# Designing a minibinder against toxin YhaV

The starting design is a 65-residue, three-helix minibinder aimed at toxin YhaV from Enterobacterales.

Target: MNWLMVSTSILMMKSATKTEKMDFPTWLNGWTIYAHPCFIDQYNALVARVEDLKHRFPDPIVFQKKKETMVLAHLLKSIANITHEPRASVYRPGDSIGKAYTDWSRAKFGGGRYRLFFRYSLESKIIVIAWVNDEGSLRTCGSKTDAYKIFGKMLDEGNPPDDWLSLLQACQNDGKEHL

Starting binder: QEILSDEELAELFDQLFEFLENDKFDEDSAEEFSEKLDIFEKYSKDTSNNLYELVKYIFSFFRIR

In silico complex, binder last:
Amino acid sequence: MNWLMVSTSILMMKSATKTEKMDFPTWLNGWTIYAHPCFIDQYNALVARVEDLKHRFPDPIVFQKKKETMVLAHLLKSIANITHEPRASVYRPGDSIGKAYTDWSRAKFGGGRYRLFFRYSLESKIIVIAWVNDEGSLRTCGSKTDAYKIFGKMLDEGNPPDDWLSLLQACQNDGKEHL
Amino acid sequence: QEILSDEELAELFDQLFEFLENDKFDEDSAEEFSEKLDIFEKYSKDTSNNLYELVKYIFSFFRIR
Repeated sequence: MNWLMVSTSILMMKSATKTEKMDFPTWLNGWTIYAHPCFIDQYNALVARVEDLKHRFPDPIVFQKKKETMVLAHLLKSIANITHEPRASVYRPGDSIGKAYTDWSRAKFGGGRYRLFFRYSLESKIIVIAWVNDEGSLRTCGSKTDAYKIFGKMLDEGNPPDDWLSLLQACQNDGKEHL
Repeated sequence: QEILSDEELAELFDQLFEFLENDKFDEDSAEEFSEKLDIFEKYSKDTSNNLYELVKYIFSFFRIR
């Protein structure tokens, strides 16, 4: 009985004090983690959807099993895993994005349905999270739903930029250049 | 000393996440989870690493009844 009351009290206090989503940039395991605007928009939308689900499904057992709740949890876990060793061979996509884009990495999550695209600098200890494919990217409406083809096309169009300094500047200047 | 290394924190996070993901909540599991979370909370108060805040945010999705 005591563990239920303690656990419930801790969780309710955290809910009452408003659990804060992780903001970017942040520090994880000795790395500085930036997020490109392409990813920030996706992340903010996903967080907003999960918060709506939390309010609509007050039973925690129901809320925790919702698809978007699990997607957000796995996304954040994948970011943390990347910071353990971003050079790991599991993150290397080979030529899948395109032969010109050899500096990009990706982490698979959600049973392999999702690919999180990122780059890093060992010299600066910086990781940039750039994009994740969404539910629309998993659908087979022609070959254009392939996450690698979509991201390759985004790079062809310069958003996100492939150039490291341009990429990092876009993460640091989000919203400021227009004001 | 009393401070977990970055690797030990990552291992603890992996254990807690696997525990939650595998839906292994019974009375003993809930007690183990609560104890590990308390250790994580205590240790992370010396915060040059936002890993604890990330773990805390994720675990807010997984409530024990």

The binder's first and third helices cover the target's helical stretch from T69 to A80, and the third also reaches the target's T19 loop and T26–L28 strand. All structures and binding effects here, however plausible, are computed rather than measured.

Substitutions are always in the binder. Each trial is compared with the baseline, the best design so far.

## Trial 1

Q: E7 has no steady target contact, A10 grazes target H84, and F61 rests against target T69, L72 and A73. In the model, do E to K at position 7, A to P at 10 and F to Y at 61 tighten or loosen the complex?

A: They greatly loosen the modelled complex, leaving no reliable pose. Proline may disrupt the first helix, though no substitution is isolated.

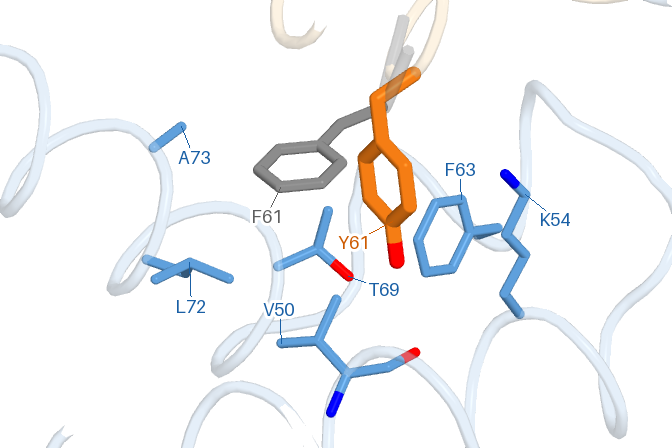
F to Y at position 61 near target T69, L72 and A73, with the old side chain gray, the new orange and target residues blue. The close-ups each come from a single predicted structure, whose polar contacts are dashed; only those that persist from model to model count as bonds in the text.

## Trial 2

Q: D26 lacks steady target contact, S48 brushes target W27, and Y57 lies against target T19, E20, K21 and L76. Do D to P at position 26, S to Q at 48 and Y to F at 57 undermine the baseline?

A: Yes, predicted binding suffers badly. The binder cannot be placed with confidence, and any of the three could be responsible.

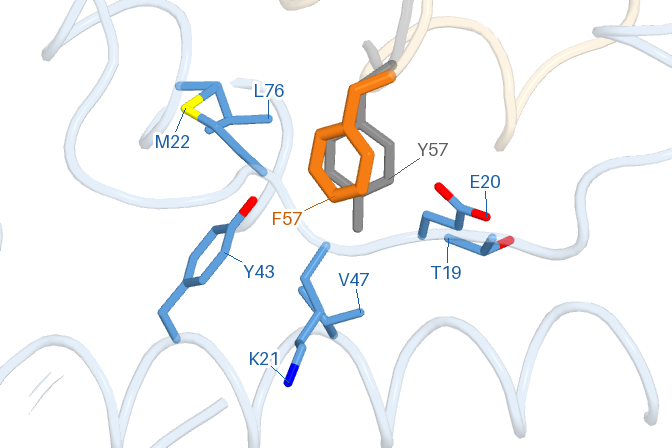
Y to F at position 57 beside target T19, E20, K21 and L76.

## Trial 3

Q: A30 has no steady target partner, Y57 covers the target's T19 loop, and I64 skims target W3. Evaluate A to R at position 30, Y to V at 57 and I to L at 64: better, worse or equivalent?

A: A far worse predicted binder, with an uncertain pose. Valine may be too short to replace the ring, among other possible causes.

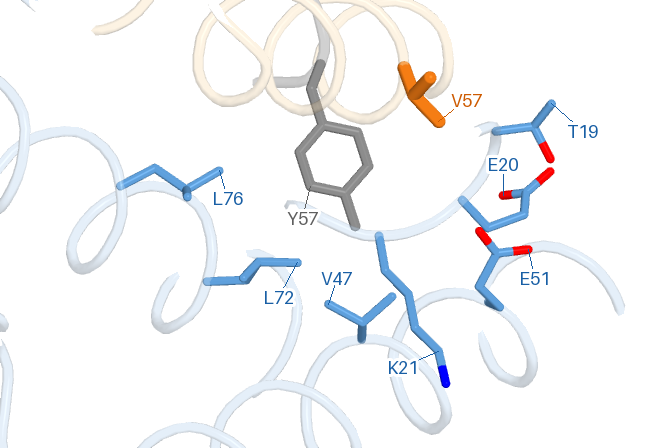
Y to V at position 57 near target T19, K21 and L76.

## Trial 4

Q: N50 hydrogen-bonds to target T26 and pairs backbones with target W27. Does N to L at position 50 gain or lose predicted affinity?

A: It loses much predicted affinity, and no dependable pose emerges. Leucine's side chain cannot hydrogen-bond, which suggests this strand edge needs a polar partner.

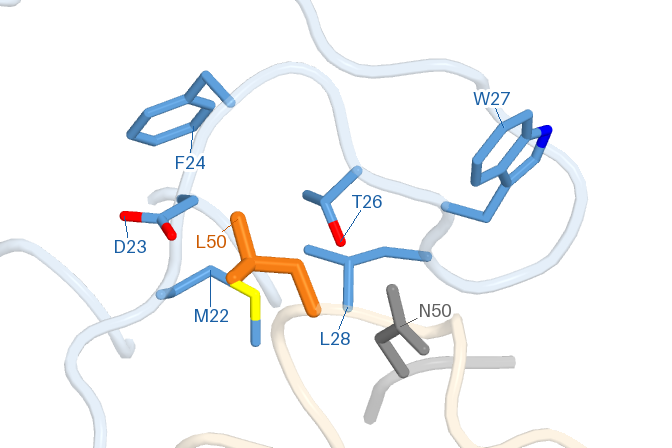
N to L at position 50 beside target T26 and W27.

## Trial 5

Q: E21 hydrogen-bonds to target H74, D38 has no steady target contact, and Y57 meets the target's T19 loop. How do E to K at position 21, D to L at 38 and Y to N at 57 compare with the baseline?

A: The variant is predicted to underperform severely, without a settled pose. Reversing the charge beside target H74 and removing the ring are both plausible causes.

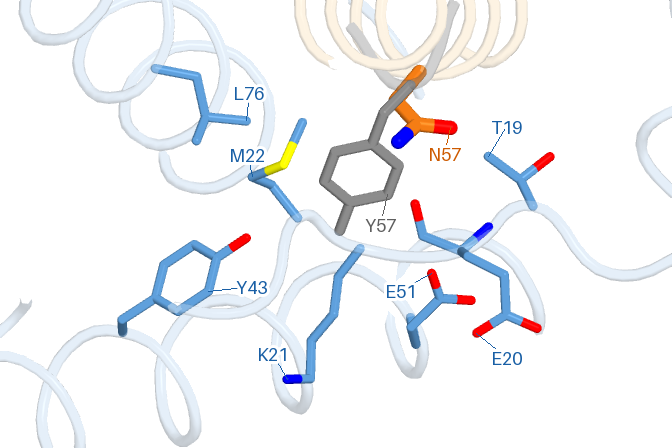
Y to N at position 57 near target T19, K21 and L76.

## Trial 6

Q: F13 touches target K77 and A80, L54 touches target M22, L28 and L76, and R65 touches target I61. Do F to L at position 13, L to F at 54 and R to F at 65 tighten or loosen the modelled complex?

A: They loosen it in the model, and its arrangement becomes uncertain. Phenylalanine might crowd the site at 54, but the effects cannot be separated here.

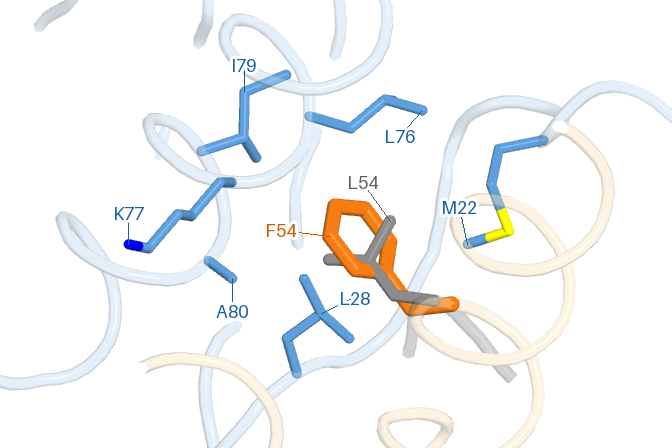
L to F at position 54 among target M22, L28 and L76.

## Trial 7

Q: F13 leans on target K77 and A80. Does F to L at position 13, alone, undermine the baseline?

A: No, it improves predicted binding and becomes the baseline. L13 keeps the contact with target K77 while the pose shifts, costing some contacts at binder E21 and N49. The smaller side chain may let the helix settle better, though the contacts do not explain the gain. Trial 6's loss therefore probably involves its other substitutions.

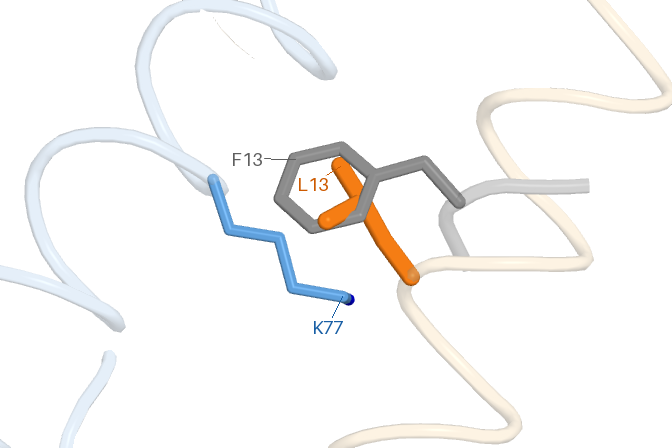
F to L at position 13 beside target K77.

## Trial 8

Q: F17 contacts target A73, H74 and K77, L51 grazes target L28, N29 and A80, and K56 touches target T19. Evaluate F to W at position 17, L to A at 51 and K to Y at 56.

A: A much worse predicted binder, lacking a trustworthy pose. Tryptophan may be too bulky against the target helix, but it is not tested alone.

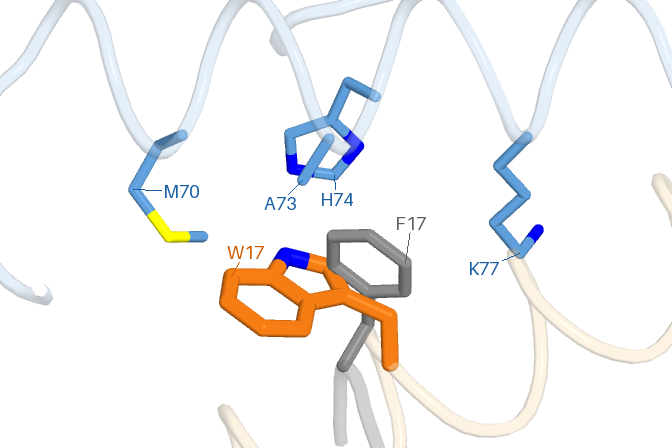
F to W at position 17 facing target A73, H74 and K77.

## Trial 9

Q: F25, in a binder loop, makes no steady target contact. Does F to L at position 25 gain or lose predicted affinity?

A: Predicted affinity falls sharply, and the pose is unresolved. Interface contacts do not explain this; the ring may support the binder's own fold.

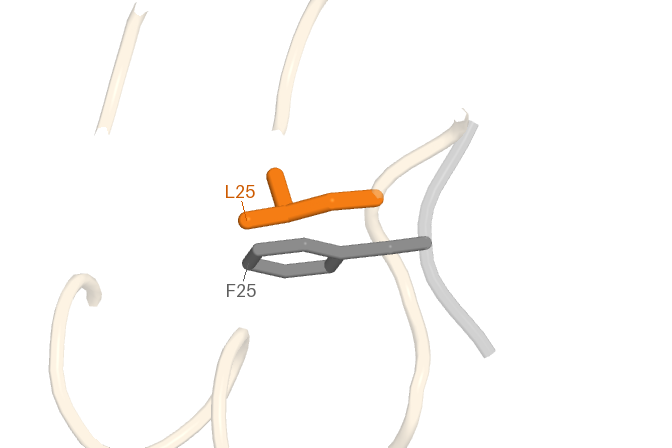
F to L at position 25, with no target residue close enough to draw.

## Trial 10

Q: L20, I39 and S60 all lack steady target contacts. How do L to Y at position 20, I to K at 39 and S to Q at 60 compare with the baseline?

A: The variant outperforms it in prediction, and all three carry forward. Y20 lies against target Q64 and M70 and hydrogen-bonds to the Q64 backbone. Q60 touches target T19 and hydrogen-bonds to target K54, while K39 finds no steady partner.

The pose shifts: binder D23 gains a salt bridge to target K65, and binder F62 leaves target Q64 and M70. Longer polar side chains plausibly extend the interface, although credit cannot be divided.

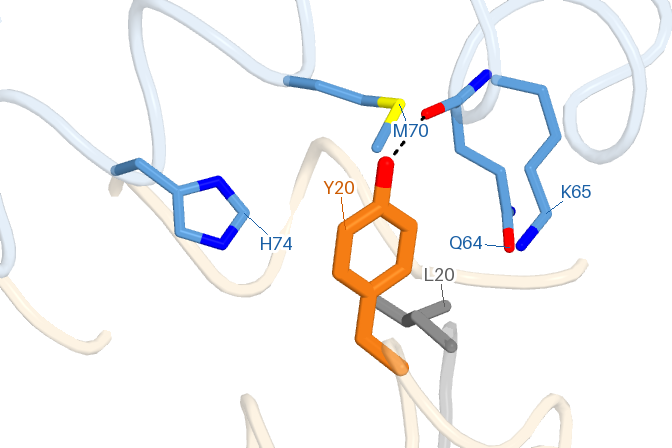
L to Y at position 20 near target Q64, K65 and M70.

## Trial 11

Q: F62 sits against target A73. Does F to I at position 62 tighten or loosen the modelled complex?

A: It loosens the modelled complex greatly. The binder adopts a different pose, with I62 against target L165. The flat ring may help seat the third helix in a way branched isoleucine cannot.

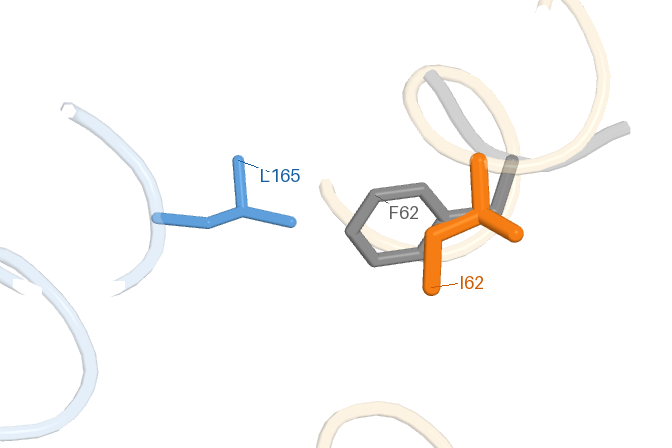
F to I at position 62 with target L165.

## Trial 12

Q: F61 nestles among target V50, F63, T69, L72 and A73. Does F to H at position 61 undermine the baseline?

A: Yes, predicted binding drops steeply and no convincing pose remains. This largely hydrophobic pocket probably disfavors a polar ring, consistent with the variant carrying tyrosine here in trial 1.

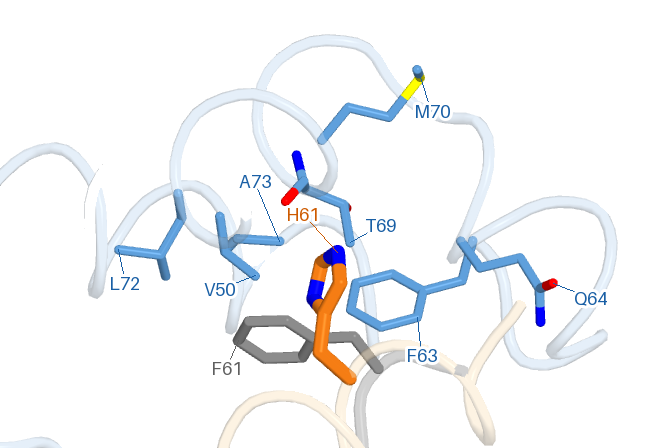
F to H at position 61 among target V50, F63, T69, L72 and A73.

## Trial 13

Q: N50 bonds to target T26 and W27, L51 brushes target W27–N29 and A80, and I64 skims target P60 and I61. Evaluate N to F at position 50, L to E at 51 and I to Y at 64.

A: A far worse predicted binder, whose placement is unclear. Losing polarity at 50 echoes trial 4, though the other substitutions may contribute.

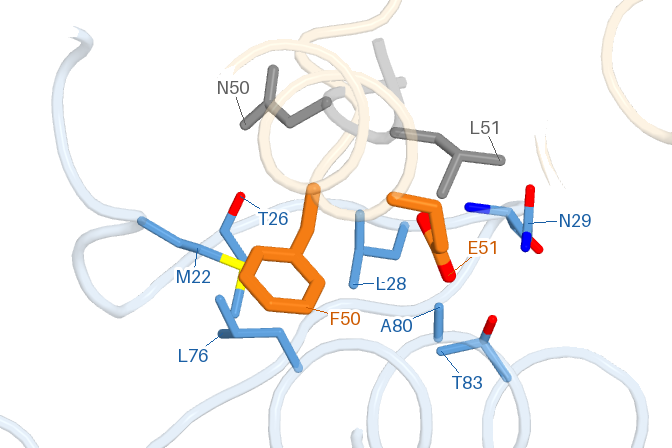
N to F at position 50 and L to E at 51 near target T26, L28 and N29.

## Trial 14

Q: D14 and D23 form salt bridges with target K77 and K65 respectively, and I58 touches target L76. Do D to I at position 14, D to M at 23 and I to M at 58 gain or lose predicted affinity?

A: They lose heavily in predicted affinity, yielding no firm pose. Removing both acidic partners of the target lysines is a likely but unisolated cause.

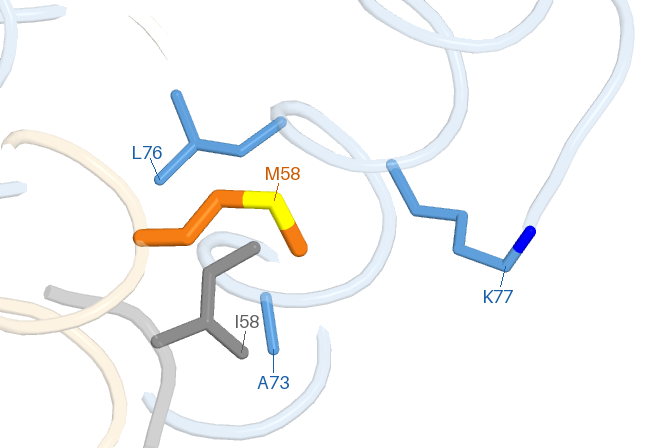
I to M at position 58 beside target A73, L76 and K77.

## Trial 15

Q: F17 contacts target A73, H74 and K77, E21 bonds to target H74, and N50 bonds to target T26 and W27. How do F to M at position 17, E to D at 21 and N to S at 50 compare with the baseline?

A: The variant is predicted to outperform it and becomes the baseline. All three keep their partners, and S50 adds a hydrogen bond to the target's W27 backbone. Binder Y20 and I58 gain contact with target A73, and target L28 trades binder N49 for L51. Smaller or more flexible side chains may allow a closer fit, but none earns individual credit.

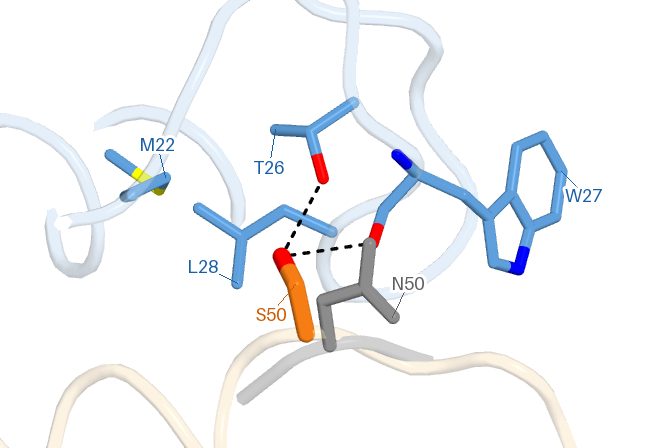
N to S at position 50 beside target T26 and W27.

## Trial 16

Q: S5 has no steady target contact, S50 bonds to target T26 and W27, and I64 touches target P60. Do S to V at position 5, S to N at 50 and I to D at 64 tighten or loosen the modelled complex?

A: The modelled complex loosens greatly and its pose becomes doubtful. Earlier baselines accommodate N50, so suspicion also falls on the new charge beside the target's proline.

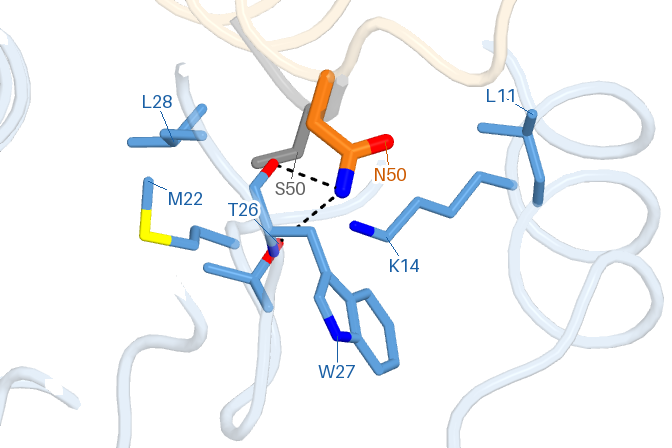
S to N at position 50 near target T26, W27 and L28.

## Trial 17

Q: F25 lacks steady target contact, K56 touches target T19, and I64 touches target P60. Do F to L at position 25, K to R at 56 and I to D at 64 undermine the baseline?

A: Yes, predicted binding is far weaker, with no credible pose. L25 alone is damaging in trial 9, so this says little about the other two.

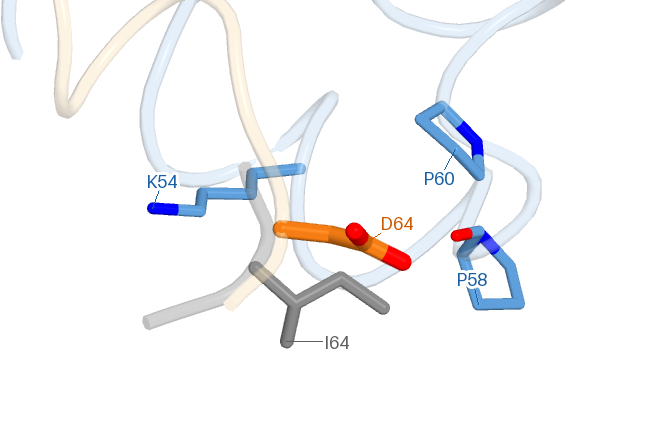
I to D at position 64 near target K54, P58 and P60.

## Trial 18

Q: Y57 spans target T19, E20, K21, L72 and L76. Evaluate Y to F at position 57: better, worse or equivalent?

A: A worse predicted binder. F57 touches the same residues, so contacts do not explain the loss. Tyrosine's hydroxyl may suit the polar loop nearby.

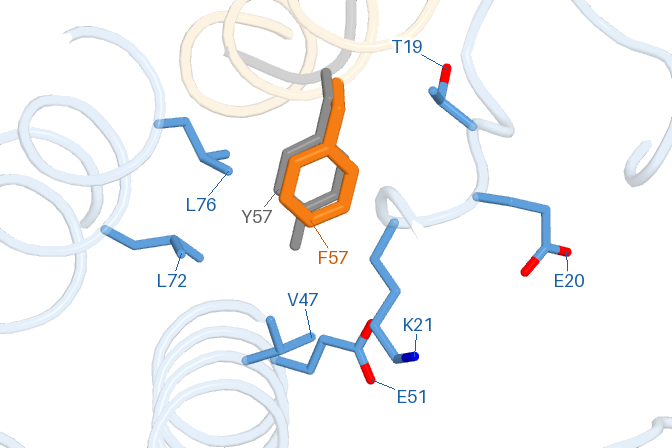
Y to F at position 57 beside target T19, E20, K21, L72 and L76.

## The final design

The overall best comes from trial 15 and also carries the substitutions of trials 7 and 10. It has a confidently modelled interface and far better predicted binding than the start.

Final binder: QEILSDEELAELLDQLMEFYDNDKFDEDSAEEFSEKLDKFEKYSKDTSNSLYELVKYIFQFFRIR

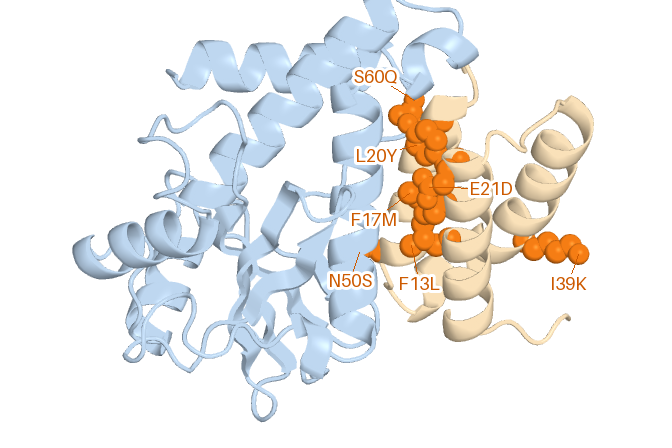
The final complex, with the target pale blue, the binder pale orange and side chains differing from the start as orange spheres.

## What this target wants

The predictions favor a hydrophobic third-helix face, with binder F61 in the pocket by target L72 and A73, supported by L54, I58 and F62. They favor tyrosine at binder position 57 against the target's T19 loop, and a small hydrogen-bonding residue at 50 along the target strand.

On the first helix, they favor leucine over phenylalanine at 13. The best model also uses binder M17, Y20 and Q60, with acidic D14, D21 and D23 facing target K77, H74 and K65 respectively, though none of these is tested alone.

The predictions argue against a nonpolar residue at binder position 50, a polar ring at 61, isoleucine at 62, removing the hydroxyl at 57, and shrinking F25, even though it makes no steady target contact.